Researcher: The target is a histidine triad (HIT) protein from Sediminispirochaeta, and the binder is a nanobody.
Target sequence: MDTKAVDQCIWCDRDEALEKVVREIASFPTGTLYLHRDQTHRGRCIFAYKEHLRKITELSREQYMALMGDIHTSVSAITKALSPDKVNILILGDSSEHMHIHLCPKYRDGKQWGVPFVVDEAKPLLLDDAALHILVDRMKEYI
Starting nanobody: DVQLVESGGGLVQPGGSLRLSCAASESIFRIKDLAWYRQGPGEQRELVAVIWPDGGGSYADSVKGRFTISRDNAKNMVYLLMSNLRPEDTAVYYCNRLLYGPWGQGTQVTVSS

Here is the predicted structure of the unmutated complex.
């Protein structure tokens, strides 16, 4: 798919529609790490790849390894910042095709321990801008 | 279920200090993050301070440099030391785990001449 087909991609456009869903934490060589406004799983982030690719098989092995290096750095920062008991890492893309990776910290006494992370929460815990700012700053301390 | 009970509120003059306490029914060492929130008259509840698992604190811009969050694991207590209080700090203050919905009674802080 060429660039003309991406006119309605929040990850490419990086406009007000994106700000309604996530808040930027940091830029990496392969993409951008964002804090999700839904913090049902505290520390939930999305890493969006820098280009509008739809499948991991569109990456060369070298590009894939570089991406996974940035994911490792991102998960390490989440772990140091918040001490989760596990971090679920998912590459989906059924609905939003721009390649992005869900990084979902999980806690033994928290939601969905023992089962896979569920992306579409029926009752999301949306944090306001002030609380998101505090979490973003906390994450930045370890990047 | 962990129960959290707030105390230490009261009436104080501008420029004064108060220390709020949050007593937990079980070890706060296991409770990763604890936070203080406040709700002023006619306002939405806002996050004020967070104490992280490593003991570090983070603060809303409106209170940075004036408030200090801390904990005493031996007593299962989290504290909010409020200094240089202003009338706009008047609110009911709540202690809660970050991301949990149920709220306690809170403790009233009133800053007035």
């Amino acid at each position: 798919m060429d660039t003309k087909a991406v006119d309605q991609c929040i990850w490419c456009d990086r406009d007000e529609a994106l700000e309604k869903v996530v808040r930027e934490i940091a830029s990496f060589p392969t993409g951008t790490l964002y804090l999700h406004r839904d913090q049902t799983h505290r520390g939930r982030c999305i890493f969006a790849y820098k280009e509008h690719l739809r499948k991991i098989t569109e990456l060369s092995r070298e590009q894939y390894m570089a991406l996974m290096g940035d994911i490792h750095t991102s998960v390490s920062a989440i772990t140091k910042a918040l001490s989760p008991d596990k971090v679920n890492i998912l590459i989906l893309g059924d609905s939003s095709e721009h390649m992005h990776i869900h990084l979902c910290p999980k806690y033994r006494d928290g939601k969905q321990w023992g089962v896979p992370f569920v992306v579409d929460e029926a009752k999301p815990l949306l944090l306001d801008d002030a609380a998101l700012h505090i979490l973003v700053d906390r994450m930045k301390e370890y990047i | 279920d962990v129960q959290l009970v707030e105390s230490g509120g009261g009436l104080v003059q501008p420029g004064g200090s108060l220390r709020l306490s949050c007593a937990a029914s079980e070890s706060i060492f296991r409770i990763k993050d604890l936070a203080w929130y406040r709700q002023g008259p006619g306002e939405q509840r806002e996050l004020v301070a967070v104490i992280w698992p490593d003991g570090g604190g983070s603060y809303a811009d409106s209170v940075k440099g004036r408030f200090t969050i801390s904990r005493d694991n031996a007593k299962n207590m989290v504290y909010l030391l409020m200094s240089n209080l202003r009338p706009e700090d008047t609110a009911v203050y709540y202690c809660n785990r970050l991301l949990y919905g149920p709220w306690g009674q809170g403790t009233q802080v009133t800053v007035s001449s």
Every effect on binding described here comes from a structure prediction model, not from a laboratory measurement.

Researcher: The first round combines Asp54Ser in CDR2 with Leu98Ile and Leu99Phe in CDR3, numbering each chain sequentially. In the starting design, Asp54 forms a salt bridge with the target's Arg138 and a hydrogen bond with its Tyr142. Leu98 rests against target Arg42, and Leu99 against target Leu125. How does the trio fare?

Modeller: It is predicted to bind worse than the starting design, which stays the incumbent. Ser54 keeps only a hydrogen bond to Arg138, and Ile98 just grazes Arg42. Phe99 does spread over the target's Gln39, Arg42, Leu125, Leu127 and Leu135. A likely reason is the lost charge at 54, since serine cannot pair ionically with Arg138, but the three changes are not separated.

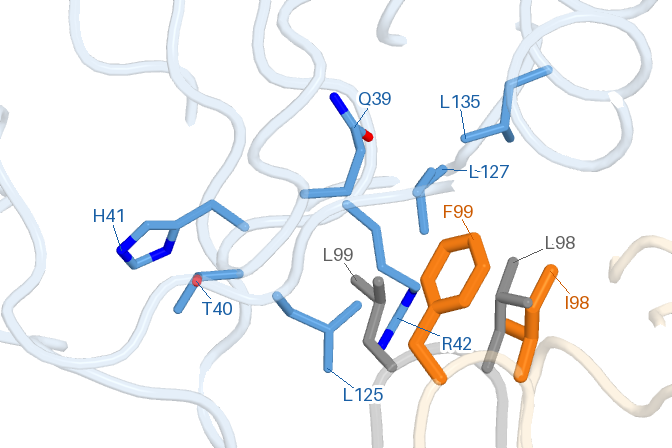
Leu99Phe and Leu98Ile, with the old side chains in gray, the new ones in orange and target residues including Arg42, Leu125 and Leu135 in blue. Each close-up shows one of several predicted models, with close polar atoms joined by dashes; the text counts only contacts that most of the models share.

Researcher: Now Tyr59Glu in CDR2 plus Leu99Phe, again on the starting design. Tyr59 only brushes the target's Ile134, and Leu99 has its single contact with Leu125.

Modeller: This pair is predicted to be advantageous and becomes the incumbent. Phe99 makes the same five contacts as in the previous round, while Glu59 still only brushes Ile134. The binder's Asp61 also gains a hydrogen bond to target His133. The larger aromatic ring at 99 plausibly helps by covering more nonpolar surface, though the pair is not split.

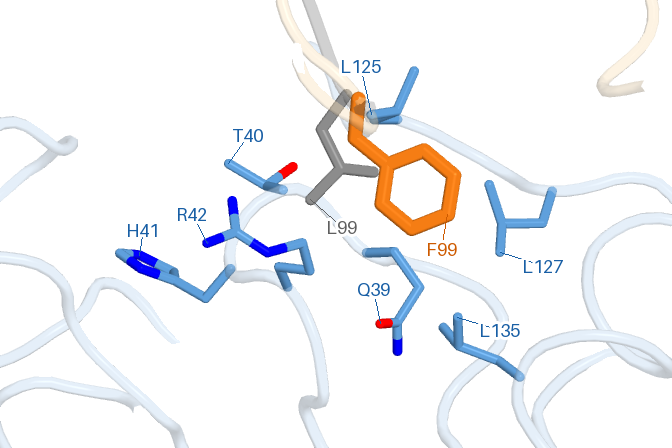
Leu99Phe beside the target's Gln39, Arg42, Leu125, Leu127 and Leu135.

Researcher: On that incumbent, what about Leu34Met in CDR1 with Trp52Tyr and Glu59Tyr in CDR2? Leu34 has no steady target contact. Trp52 lies against the target's Leu82, Ile134, Leu135 and Arg138, and Glu59 has only its light touch on Ile134.

Modeller: The combination underperforms in silico, so the incumbent stays. Tyr52 keeps Leu82 and Arg138 but gives up Ile134 and Leu135. Pro53 loses its contact with Leu82, and the binder's Arg97 now sits near the target's Arg42, like charge facing like. The smaller ring at 52 may cost nonpolar contact, but Met34 could equally be at fault.

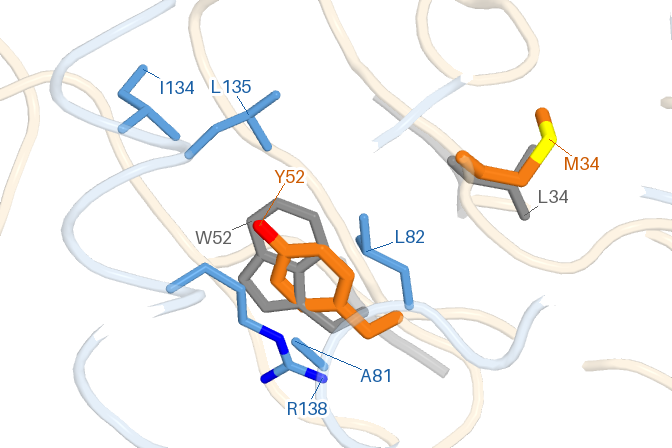
Trp52Tyr and Leu34Met, with the target's Leu82, Ile134, Leu135 and Arg138.

Researcher: Next, Trp52Tyr returns, joined by Asp33Leu in CDR1 and Pro53Ala in CDR2. Asp33 has a salt bridge with target Arg42, Trp52 has its four contacts, and Pro53 touches target Leu82 and Ser83.

Modeller: The trio is predicted to be tolerated: it scores about level with the incumbent, which is kept. Leu33 swaps the salt bridge for contacts with Arg42, Leu82 and Tyr107. Tyr52 again holds only Leu82 and Arg138, and Ala53 merely skims Ser83. Perhaps nonpolar contact gained at 33 offsets what is lost at 52 and 53.

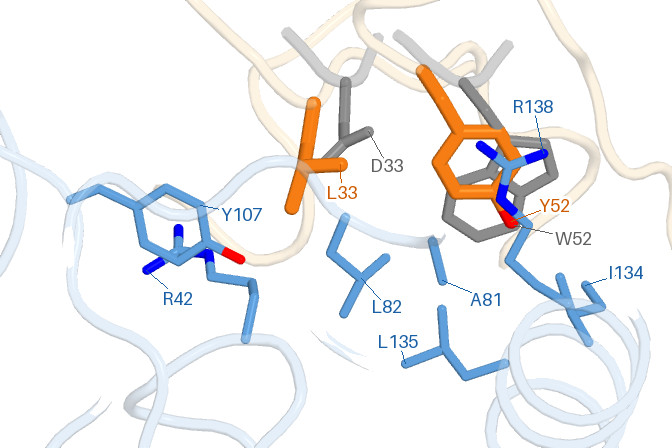
Trp52Tyr and Asp33Leu, with the target's Arg42, Leu82, Tyr107 and Arg138.

Researcher: Then Asp33Glu in CDR1, Ser58Pro in CDR2 and Arg97Tyr in CDR3. Asp33 pairs with target Arg42, Ser58 lightly meets Ile134, and Arg97 forms a salt bridge with target Asp109.

Modeller: That set scores far below the incumbent, which remains. Tyr97 has no steady target contact, and Glu33 leans on Leu82 instead of pairing with Arg42. Binder Lys32 also loses its links to Ser83 and Asp85. Pro58 does settle against Ile134, and there are a few new contacts elsewhere, but they don't compensate. The likeliest cost is the loss of several charge pairs at once.

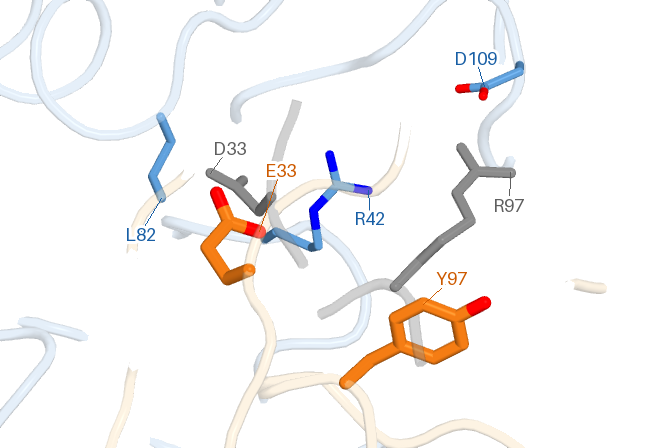
Asp33Glu and Arg97Tyr, with the target's Arg42, Leu82 and Asp109.

Researcher: Two neighbours in CDR1 now: Lys32His + Asp33Thr. Lys32 forms a salt bridge with target Asp85, hydrogen-bonds to the backbone of Ser83 and rests on that residue. Asp33 still pairs with Arg42.

Modeller: The double change is predicted to bind more weakly, and the incumbent holds. His32 makes a hydrogen bond to target Asp109 instead, while Thr33 only skims Arg42 and Leu82. Histidine is a less dependable positive charge than lysine, and threonine has no charge at all, so weaker electrostatics is a reasonable inference.

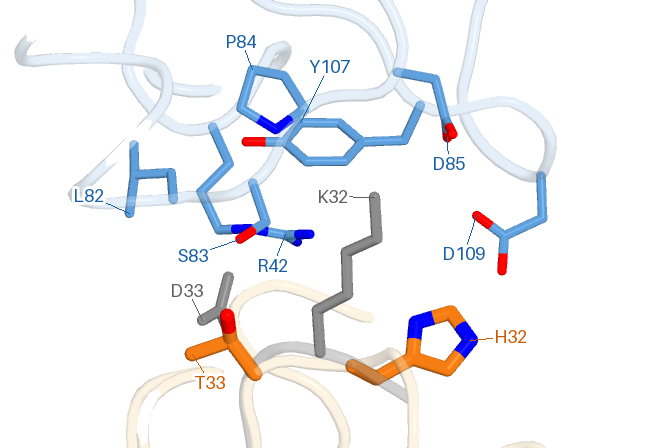
Lys32His and Asp33Thr, with the target's Arg42, Ser83, Asp85 and Asp109.

Researcher: What about Pro53Ile in CDR2 with Arg97Asn in CDR3? Pro53 touches Leu82 and Ser83, and Arg97 holds its salt bridge with Asp109.

Modeller: The pair is predicted to be damaging, and the incumbent stays. Ile53 is left with a faint touch on Ser83, Asn97 has no steady target contact, and Lys32 loses its salt bridge with Asp85. Asparagine is uncharged and cannot replace arginine opposite Asp109, which probably contributes. The share due to Ile53 is unknown.

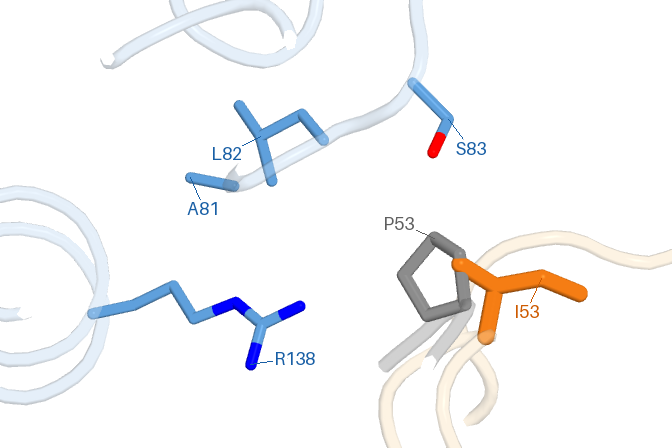
Pro53Ile, with the target's Leu82, Ser83 and Arg138.

Researcher: Another CDR2 set: Trp52Tyr + Pro53Ala + Glu59Tyr. The old residues are the broad Trp52, Pro53 on Leu82 and Ser83, and Glu59 at the edge of Ile134.

Modeller: This one outperforms the incumbent in silico and replaces it. The contacts don't explain why: Tyr52 keeps only Leu82 and Arg138, Ala53 just skims Ser83, Tyr59 is as marginal as Glu59, and Asp61 loses its hydrogen bond to His133. The comparison with the earlier Leu34Met round is useful, though. Trp52Tyr and Glu59Tyr appear in both, so that pair is not damaging in every setting.

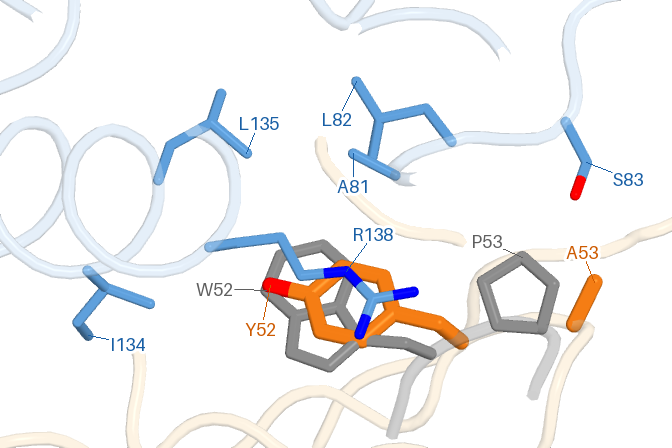
Trp52Tyr and Pro53Ala, with the target's Leu82, Ser83, Ile134, Leu135 and Arg138.

Researcher: With Tyr52, Ala53, Tyr59 and Phe99 in place, the next round is Phe29Ser + Asp33Leu, both in CDR1. Phe29 has no steady target contact. Asp33 has its salt bridge with Arg42 and also rests against it.

Modeller: The pair is predicted to bind more tightly and becomes the incumbent. Leu33 lies against the target's Arg42, Leu82 and Tyr107, Ser29 still touches nothing, and Leu98 loses its firm contact with Arg42. Leucine probably suits the nonpolar side of this pocket better than a charged aspartate, though Phe29Ser may also contribute.

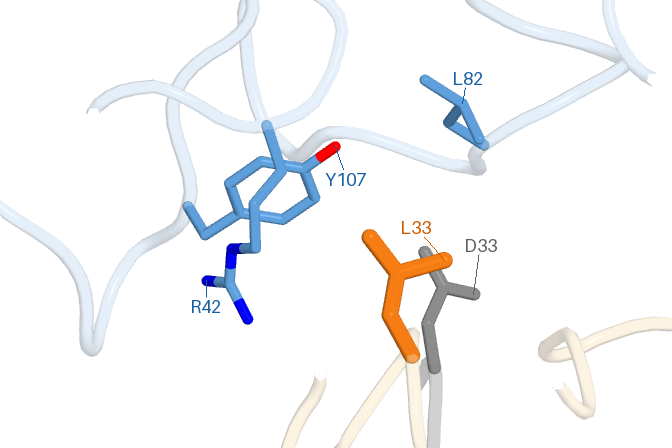
Asp33Leu, with the target's Arg42, Leu82 and Tyr107.

Researcher: Does tryptophan fit at 52 in this new setting? The round is Tyr52Trp + Ser58Asp, both in CDR2. Tyr52 touches Leu82 and Arg138, and Ser58 only brushes Ile134 and Arg138.

Modeller: The pair scores far below the incumbent, which is retained. Trp52 does regain Ile134 and Leu135, so a longer contact list does not bring a better prediction. Asp58 sits near target Glu141, and binder Lys64 loses its salt bridge with target Asp137. Repulsion between the two acids is a plausible cause, but Trp52 is not cleared.

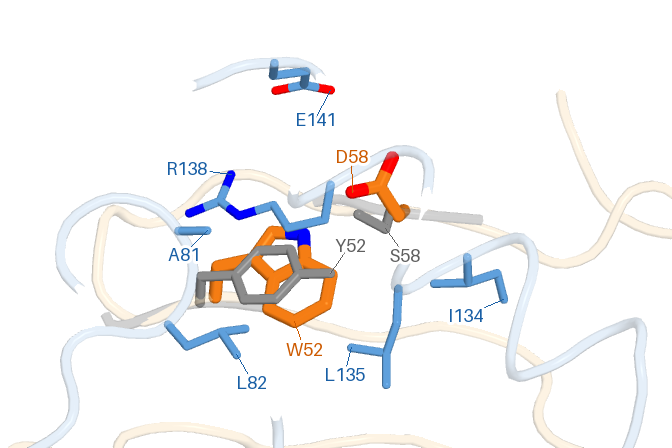
Tyr52Trp and Ser58Asp, with the target's Leu82, Ile134, Leu135, Arg138 and Glu141.

Researcher: Then Ala53Leu in CDR2 with Leu98Ile in CDR3. Ala53 skims Ser83, and Leu98 is only lightly in touch with Arg42 and Leu135.

Modeller: The pair is predicted to bind far worse, and the incumbent stands. Leu53 gains nothing beyond the same light touch, Ile98 now rests on Arg42, and Leu33 loses Tyr107. These modest shifts don't account for so large a drop.

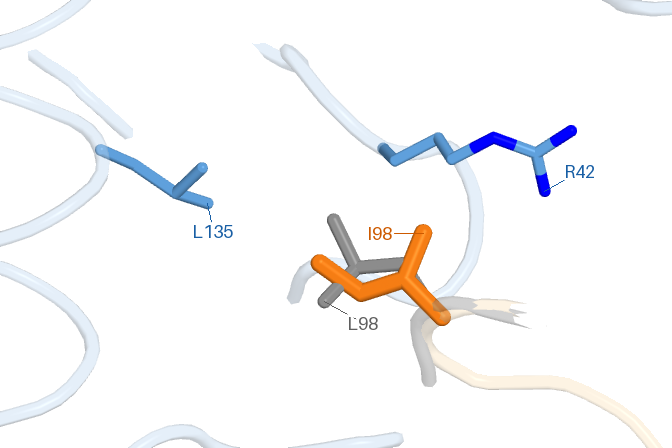
Leu98Ile, with the target's Arg42 and Leu135.

Researcher: Now Leu33Ser in CDR1 with Leu98Phe and Phe99Leu in CDR3. Leu33 covers Arg42, Leu82 and Tyr107, Leu98 is marginal, and Phe99 has its five contacts.

Modeller: It is predicted to be damaging, so the incumbent is unchanged. Ser33 loses all steady target contact. Phe98 rests on Arg42, while Leu99 keeps Arg42, Leu125 and Leu127 but not Gln39 or Leu135. Lys64 also loses Asp137. Serine is probably too small and polar to fill leucine's place, though the other two changes may share the cost.

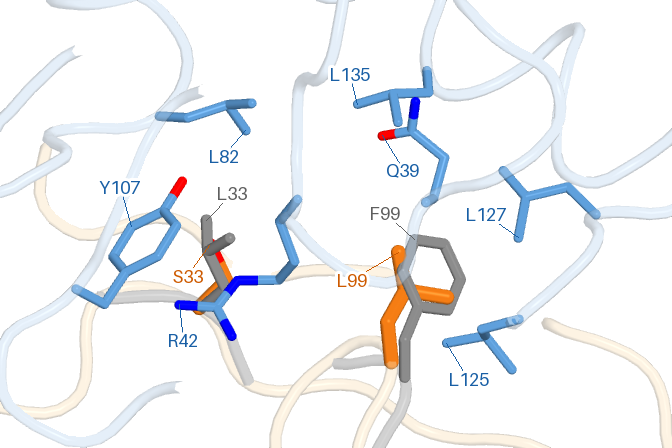
Phe99Leu and Leu33Ser, with the target's Arg42, Leu82, Tyr107, Leu125 and Leu135.

Researcher: Two CDR1 positions away from the target: Ser29Ala + Arg30Ser. Neither old residue has a steady contact.

Modeller: The result is neutral. The pair scores about the same as the incumbent, which is kept, and neither new residue reaches the target. With no contact to lose, little change is what one would expect.

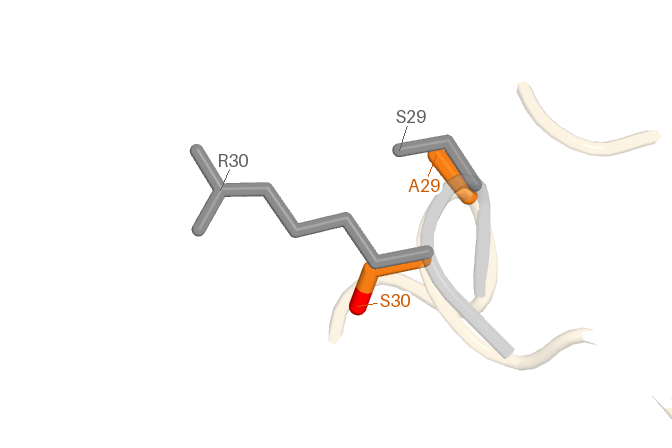
Ser29Ala and Arg30Ser, with no target residue close enough to be drawn.

Researcher: What about Tyr52Arg + Tyr59Ala in CDR2 with Leu98Met in CDR3? Tyr52 holds Leu82 and Arg138, Tyr59 brushes Ile134, and Leu98 lightly meets Arg42 and Leu135.

Modeller: The combination is predicted to be severely damaging, and the incumbent remains. The model can't place this variant reliably on the target, so no new contacts can be read. One plausible factor is that Arg52 brings positive charge to a spot where the target already has Arg138.

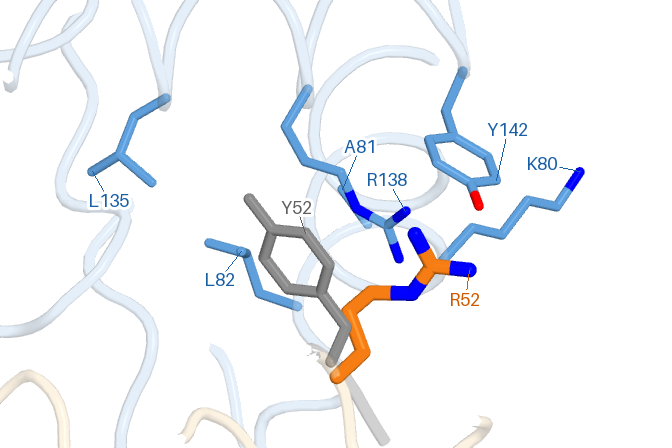
Tyr52Arg, laid onto the earlier design's pose, with the target's Lys80, Leu82, Arg138 and Tyr142.

Researcher: Position 33 again: Leu33Gln in CDR1 with Phe99Leu in CDR3. Leu33 has Arg42, Leu82 and Tyr107, and Phe99 has its wide patch.

Modeller: Both are tolerated together: the prediction is about level, and the incumbent is kept. Gln33 hydrogen-bonds to Arg42 and to the backbone of Leu82, and also rests on Leu82. Leu99 keeps just Gln39 and Leu127, while Leu98 moves onto Arg42. Glutamine is long and polar, so its hydrogen bonds may make up for lost nonpolar contact.

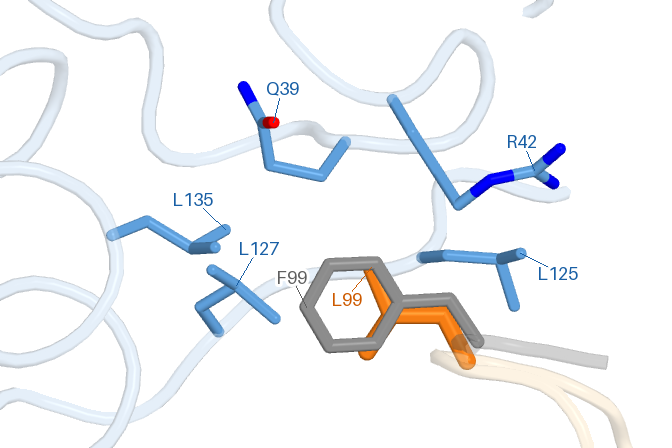
Phe99Leu, with the target's Gln39, Arg42, Leu125, Leu127 and Leu135.

Researcher: And Tyr52Phe in CDR2 with Leu98His in CDR3? Tyr52 sits on Leu82 and Arg138, and Leu98 is still marginal.

Modeller: That pair underperforms badly in silico, and the incumbent stays. Phe52 keeps both of tyrosine's contacts. His98 turns to Asp109, Leu33 loses Leu82 and Tyr107, and Lys64 loses Asp137. The disturbance around Leu33 may matter most, but the round can't say which change causes it.

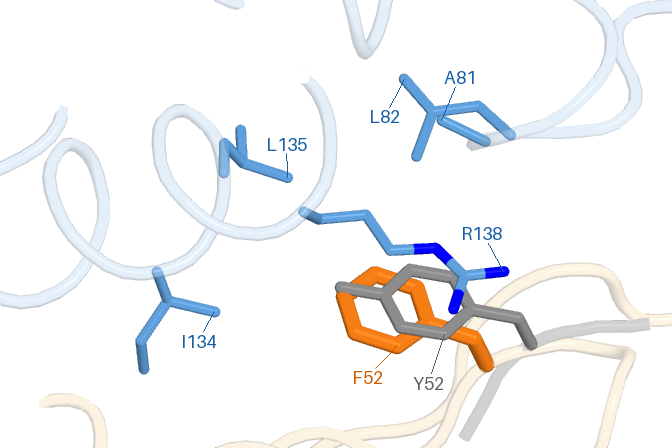
Tyr52Phe, with the target's Leu82, Ile134, Leu135 and Arg138.

Researcher: So which design is best overall?

Modeller: The incumbent from the Phe29Ser + Asp33Leu round. Against the starting nanobody it carries Phe29Ser, Asp33Leu, Trp52Tyr, Pro53Ala and Leu99Phe, with Tyr59 back to its original identity. It is predicted to bind far better than the start.
Final design: DVQLVESGGGLVQPGGSLRLSCAASESISRIKLLAWYRQGPGEQRELVAVIYADGGGSYADSVKGRFTISRDNAKNMVYLLMSNLRPEDTAVYYCNRLFYGPWGQGTQVTVSS

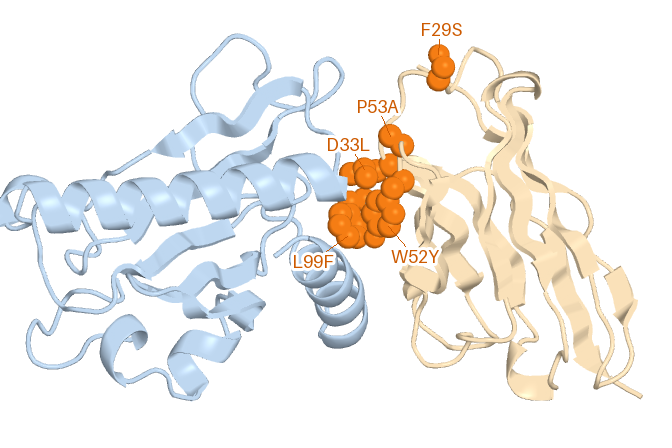
The whole final complex, with the target in pale blue, the binder in pale orange and the side chains that differ from the start as orange spheres.

Researcher: What does this target want from a binder?

Modeller: The predictions favor charge pairs around a nonpolar centre. Keep lysine at 32 for Asp85 and arginine at 97 for Asp109, since every round that replaces either is predicted to be worse. Asp54 pairs with Arg138, and its one replacement also scores lower, in mixed company.

Researcher: And the centre?

Modeller: At 33, leucine covers Arg42, Leu82 and Tyr107, and glutamine looks acceptable. Small serine or threonine appears in losing rounds. At 99, phenylalanine covers the most surface, yet leucine is tolerated in one of its two later trials. At 52, tyrosine serves the final design, while returning to tryptophan or trying arginine or phenylalanine coincides with large predicted losses.

Researcher: What should be avoided?

Modeller: Bulky isoleucine or leucine at 53, acid at 58 near Glu141, and substitutions at Leu98: isoleucine, phenylalanine, methionine and histidine all sit in losing rounds. Most of these changes are tested in company, so they are cautions, not proofs. Positions 29 and 30 lie off the interface and look freer to vary.